The site on this STAS/SEC14 domain-containing protein from Pontiella posed a mixed chemical problem. Its largely helical surface set hydrophobic side chains among glutamates, so a nanobody had to cover the greasy parts without leaving nearby charges stranded. All structures and outcomes here were computed, with designs judged by scoring their modelled interfaces, and nothing was measured.

Target sequence: MPVFKYRLVFEDRGFYLYAHLTGEDSFAASLSYWNEIADKVRELDYRKVLVHEDLMGETDEAEIFDIMMDILPSSTGIQVAFFDENQTNAEINEFGHLIATNRGADIRIFQSLDDARNWIEQTD

Starting nanobody: QVQLVESGGGLVQPGGRLRLSCAASGFTGRISFMQWYRQSPGTERELVAAILIRSGIADYGDSVKGRFTISRDNAKTTVYLEMNSLKPEDTATYYCSAYQNKTPYWGRGTQVTVSS

Co-folded model of the target and the binder:
Amino acid sequence: MPVFKYRLVFEDRGFYLYAHLTGEDSFAASLSYWNEIADKVRELDYRKVLVHEDLMGETDEAEIFDIMMDILPSSTGIQVAFFDENQTNAEINEFGHLIATNRGADIRIFQSLDDARNWIEQTD
Amino acid sequence: QVQLVESGGGLVQPGGRLRLSCAASGFTGRISFMQWYRQSPGTERELVAAILIRSGIADYGDSVKGRFTISRDNAKTTVYLEMNSLKPEDTATYYCSAYQNKTPYWGRGTQVTVSS
């Protein structure tokens, strides 16, 4: 079994989940922690999550479709606010965002944690 | 100066084909991906196609899958949109976009008119 070098910490915010990732990223890690996040959101019966990434490493462009296709089914009905501290990921994150929203996902990318929090905390 | 210049638009009959080009110049770094959007009057911009410049991996809007193909020429930082089996619903201004350093850049657009 792979030994992942990321740390995922959840914080229950009462009507949305906050997920904070630190450490090292990889293709296998990405599949692992996105599924963990989806499982936790559904366990809490929430429909909103704020994903805060602070990971080292870069996503391989060849893997982006495989990552997105794996996590998309589990994201159904979940609104995601996404903020990544690692600016070298900006373009690949935007392309992944395009893949996801082209298939109906409700995800938004923010350039600050405050903006992500303000958006996800709005009541509908 | 950063520039995106679209060309290749025009008037075509239904079932026809066109090839759009978008030439990028003046960017100070590597462009990671480029896109085509389109917009008809009174509507919002709609994704047509996007391509990762380095790998050539591409994605398409549902309304154009199987009819349109995006490609790139890395030697010139140019992307193409091959448009086949054109329909009146494809009539729009087609915009090229490039994303760099968290900023989307847009061209001025080229008009495609499919008239029966």

Numbering runs sequentially along each chain, not by an antibody scheme. Each step altered the parent sequence, the best design up to that point. Changed residues belong to the nanobody, and the residues they contact belong to the target.

## Step 1: Y99Q

Tyr99 in CDR3 lay against the target's Glu91 and Glu94. Changing it to glutamine gave a predicted loss, and the parent sequence stood. No reliable pose emerged, perhaps because glutamine lacks the ring's broad packing face.

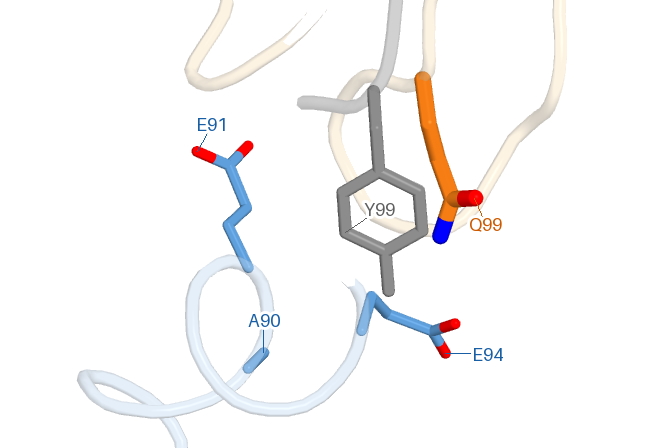
Y99Q near Ala90, Glu91 and Glu94, with the old side chain gray, the new one orange and target residues blue. In every panel, a dashed line is a polar contact in that particular model; the text counts only contacts that most of the models share.

## Step 2: L52Y, R54Q, S55T

In CDR2, Leu52 packed against Glu61 and Phe95, Arg54 grazed Glu61, and Ser55 hydrogen-bonded to it. Together the changes were predicted to boost binding, and all were kept. Tyr52 retained leucine's contacts, reached Glu91 and Ile92, and hydrogen-bonded to Glu61, which Gln54 and Thr55 only brushed. The ring seemed the likeliest contributor, though this step could not isolate it.

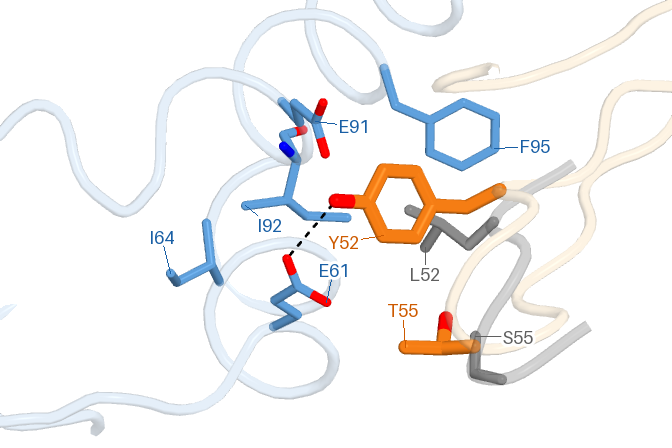
L52Y and S55T with the target's Glu61, Glu91, Ile92 and Phe95.

## Step 3: Y52L

Tyr52, spanning Glu61, Glu91, Ile92 and Phe95, was returned to leucine. The predicted loss was large, so tyrosine stayed. The model found no convincing pose, suggesting that the previous gain depended on the ring.

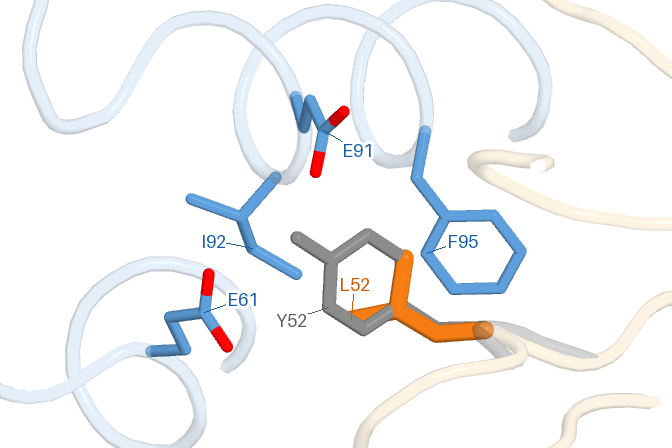
Y52L laid onto the earlier pose, beside the target's Glu61, Glu91, Ile92 and Phe95.

## Step 4: K102L

Lys102 in CDR3 only skimmed Glu94 and Gln111 in this parent sequence. Leucine was superior by the score and was carried forward. It packed against Ala90 and Glu94, so nonpolar contact probably served better here than a loosely held charge.

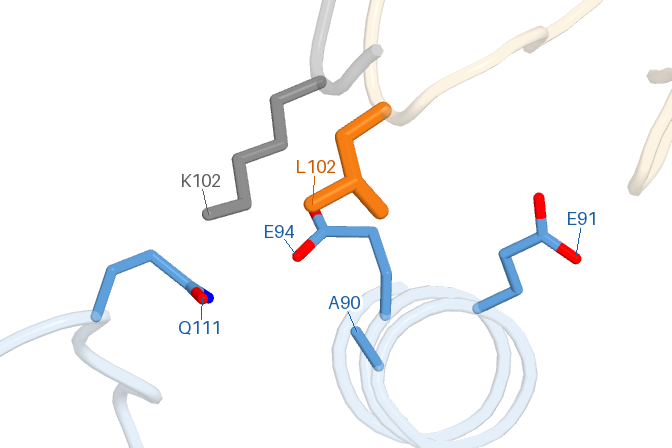
K102L near the target's Ala90, Glu94 and Gln111.

## Step 5: Y52M

Methionine replaced Tyr52, which bonded to Glu61 and covered Glu91, Ile92 and Phe95. This was predicted to diminish binding sharply and was dropped. Met52 touched only Glu61 and Phe95, without the hydrogen bond; a flexible chain apparently could not match the ring's breadth.

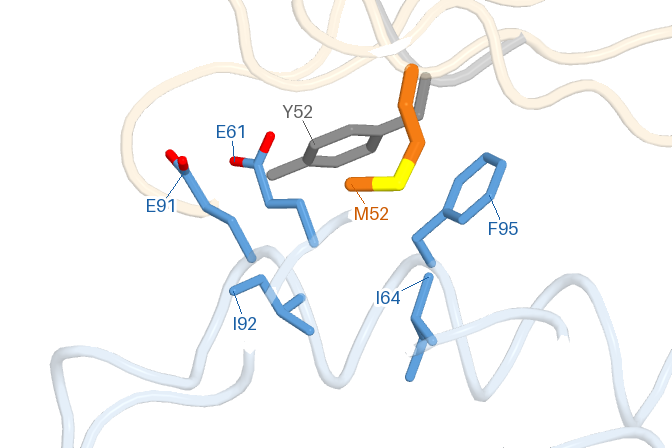
Y52M among the target's Glu61, Glu91, Ile92 and Phe95.

## Step 6: N101G

Asn101 in CDR3, then at the fringe of Glu91, became glycine. The score was essentially unchanged, and asparagine remained. Glycine made the same marginal contact, implying that the side chain contributed little.

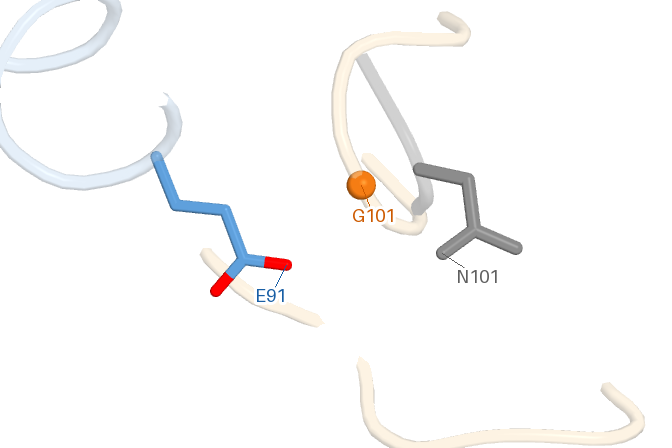
N101G beside the target's Glu91.

## Step 7: I51V

Ile51 in CDR2 made only glancing contact with Phe95. Valine was predicted to be about neutral and was not adopted. It stayed equally peripheral, so the missing carbon probably mattered little.

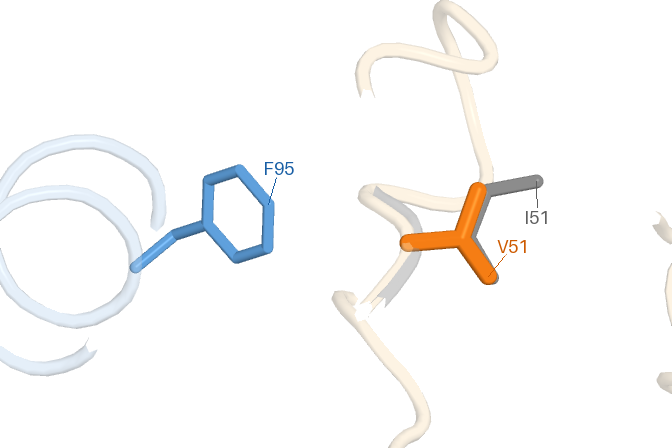
I51V beside the target's Phe95.

## Step 8: Y52D

Aspartate took the place of Tyr52 between Glu61, Glu91, Ile92 and Phe95. It was far inferior by the score and was discarded. No dependable pose formed, plausibly because a short carboxylate would leave the hydrophobic surface bare and repel both glutamates.

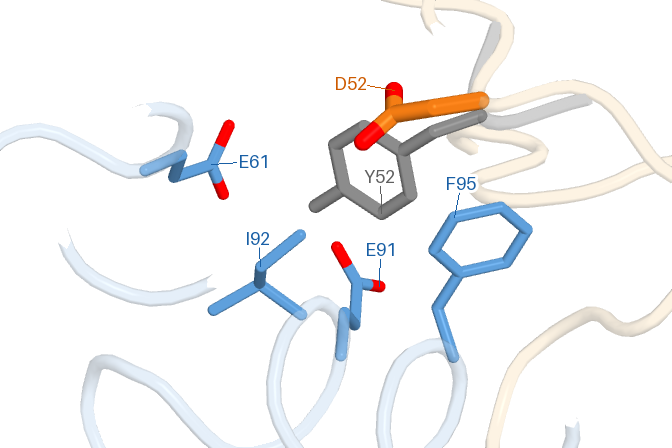
Y52D laid onto the earlier pose, near the target's Glu61, Glu91, Ile92 and Phe95.

## Step 9: Y52S, I57L

Serine replaced Tyr52 on that same patch, and leucine replaced Ile57, a CDR2 residue resting on Ala62, Phe65 and Phe95. The pair brought a large predicted loss, leaving the parent sequence in place. The complex could not be modelled confidently. Losing the ring might have sufficed, so Leu57 could not be judged separately.

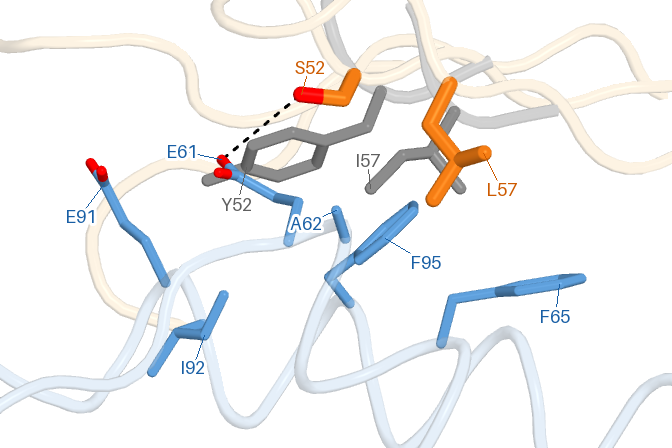
Y52S and I57L near the target's Glu61, Ala62, Phe65 and Phe95.

## Step 10: Y52W, T55S

Tyr52, with its Glu61 hydrogen bond, became tryptophan, while Thr55, scarcely touching Glu61, reverted to serine. The result was a predicted gain and a new parent sequence. Trp52 covered the same residues as tyrosine, and Ser55 now supplied the bond to Glu61. Packing and hydrogen bonding may have been usefully divided, but neither change was tested alone.

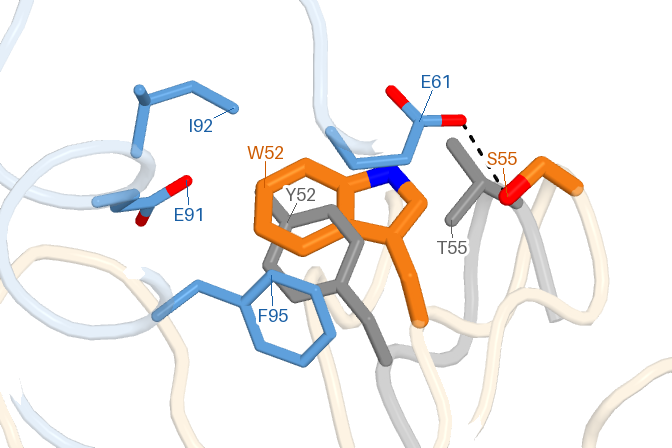
Y52W and T55S with the target's Glu61, Glu91, Ile92 and Phe95.

## Step 11: S32Y, Y99K, Q100K

Ser32 in CDR1 hydrogen-bonded to Glu91, Tyr99 lay on Glu91 and Glu94, and Gln100 grazed Glu91. The combined changes were predicted to diminish binding and were rejected. Lys99 formed a salt bridge with Glu94, but Lys100 found no steady partner, and both position 32 and the nanobody's Asn101 backbone lost hydrogen bonds to Glu91. The new charge pair apparently did not repay the lost bonds and packing.

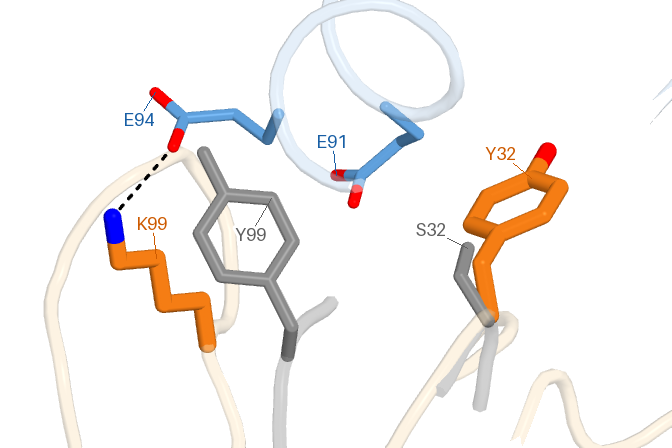
Y99K and S32Y near the target's Glu91 and Glu94.

## Step 12: W52F, N101R, P104S

Trp52 covered the patch around Phe95, the Asn101 backbone bonded to Glu91, and Pro104 in CDR3 had no regular partner. This variant scored far below the parent sequence and was set aside. It had no trustworthy pose. Phenylalanine is smaller than tryptophan and lacks a hydrogen-bond donor on its ring, but the CDR3 changes could also have been responsible.

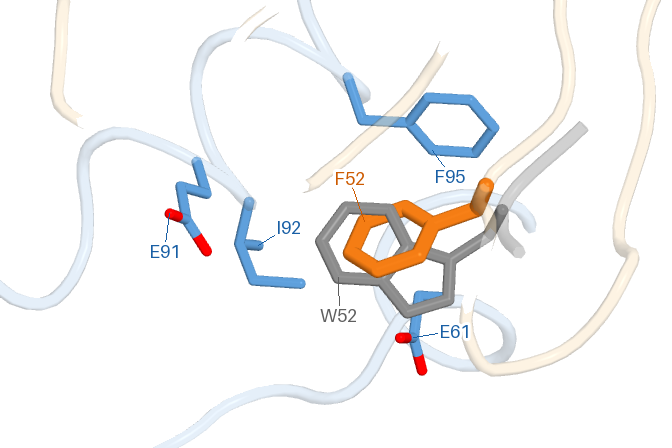
W52F among the target's Glu61, Glu91, Ile92 and Phe95.

## Step 13: L102Y

Leu102 by now packed only against Ala90. Tyrosine was predicted to boost binding and was retained. It extended across Gln87, Ala90, Asn93, Glu94, Ile109 and Gln111 and hydrogen-bonded to Asn93. A large ring with a polar tip seemed well matched to this partly polar surface.

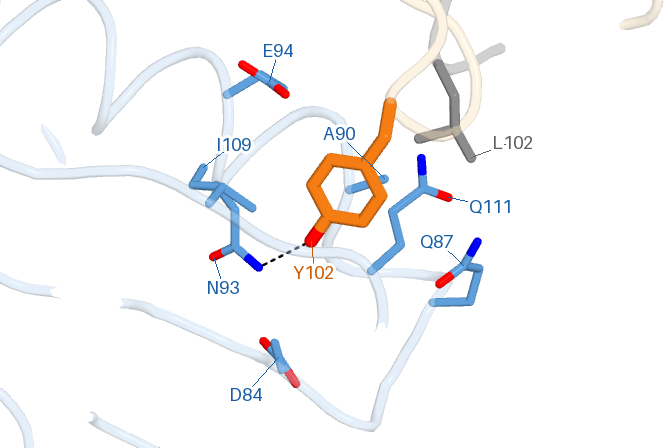
L102Y with the target's Gln87, Ala90, Asn93, Glu94, Ile109 and Gln111.

## Step 14: W52L, I57V, Y102L

Trp52 covered the Phe95 patch and now also bonded to Glu61, Ile57 touched Glu61, Ala62 and Phe95, and Tyr102 reached from Gln87 to Gln111. Shrinking them all caused a large predicted loss, and none of the changes was kept. Leu52 lost the bond and the Glu91 contact, Val57 made only faint contacts, and Leu102 packed just on Ala90, although its backbone bonded to Glu91. Reduced coverage was the likely cause.

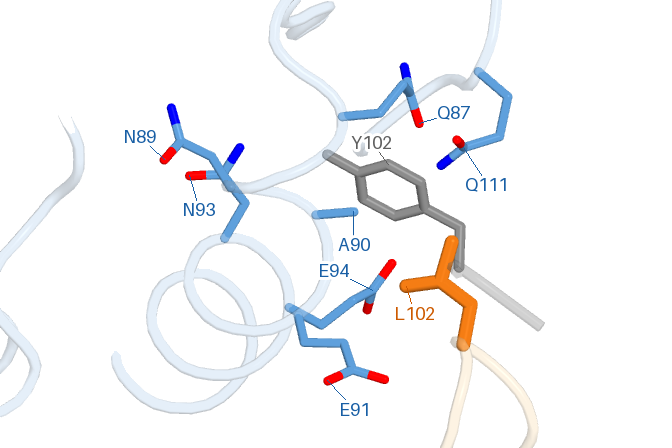
Y102L near the target's Gln87, Ala90, Asn93, Glu94 and Gln111.

## Step 15: A58I, D59W

In CDR2, Ala58 brushed the target's Phe65, while Asp59 packed on it, hydrogen-bonded to Asn102 and formed a salt bridge with Arg103. The variant was far inferior by the score and was abandoned. With no credible pose, lost charge pairing and added bulk both remained possible explanations.

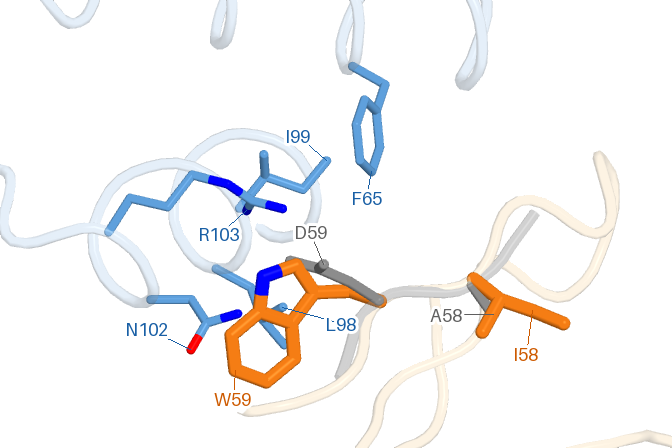
D59W and A58I laid onto the earlier pose, near the target's Phe65, Asn102 and Arg103.

## Step 16: S32A, A50G, S55F

Ser32 hydrogen-bonded to Glu91, Ala50 in CDR2 touched Leu98, and Ser55 bonded to Glu61. These changes were predicted to diminish binding greatly, so the parent sequence held. Ala32 and Phe55 still packed against their glutamates without bonding to them, and Gly50 lost steady contact. Trp52 and Asp59 also lost hydrogen bonds, suggesting a cost spread across the interface.

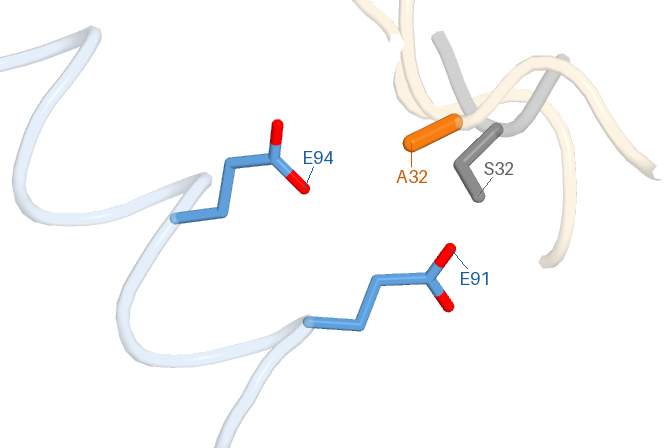
S32A near the target's Glu91 and Glu94, with the old binder laid onto the new pose.

## Step 17: S32Y, D59Q

Ser32 bonded to Glu91 through side chain and backbone, and Asp59 engaged the target's Phe65, Asn102 and Arg103. A large predicted loss followed, and neither change was kept. Tyr32 merely packed on Glu91. Gln59 touched the target's Phe65, Leu98 and Ile99, but lost the Asn102 bond and held Arg103 by a hydrogen bond alone. The extra packing probably could not offset the weakened polar contacts.

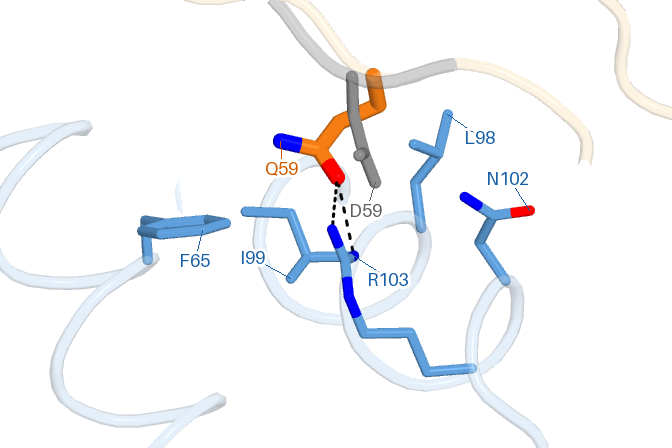
D59Q with the target's Phe65, Leu98, Ile99, Asn102 and Arg103.

## What the predictions favor

The best design came from step 13. It carried L52W, R54Q and K102Y, had a confidently modelled interface, and was far superior to the start by the score.

Final nanobody: QVQLVESGGGLVQPGGRLRLSCAASGFTGRISFMQWYRQSPGTERELVAAIWIQSGIADYGDSVKGRFTISRDNAKTTVYLEMNSLKPEDTATYYCSAYQNYTPYWGRGTQVTVSS

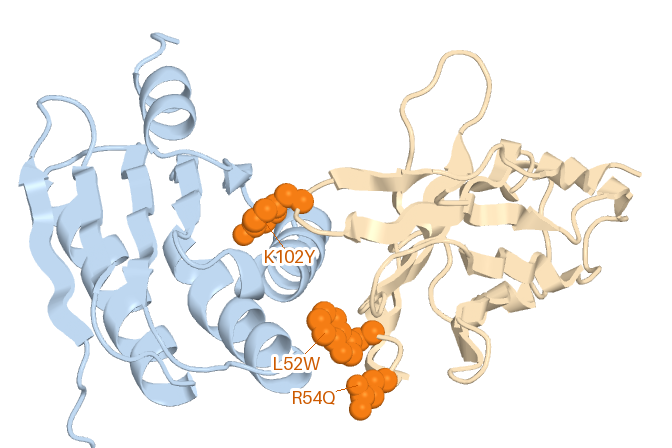
The final complex, with the target pale blue, the nanobody pale orange and side chains differing from the start as orange spheres.

The predictions favored large aromatics capable of hydrogen bonding at two nanobody positions: tryptophan or tyrosine at 52, over the target's Ile92 and Phe95, and tyrosine at 102, reaching Asn93. Nanobody Tyr99 was also worth keeping against Glu94. Phe33, Leu47, Ala50 and Ile57 added packing around the target's Phe95 and Leu98, though none was tested alone.

Around that core, the favored designs paired nanobody Ser32 with Glu91, Ser55 with Glu61, and Asp59 with the target's Asn102 and Arg103, though this evidence came from combined changes. The predictions argued against small, aliphatic or acidic residues at 52, against giving up the carboxylate at 59, and against trading established packing and hydrogen bonds for positive charge simply because the site is acidic.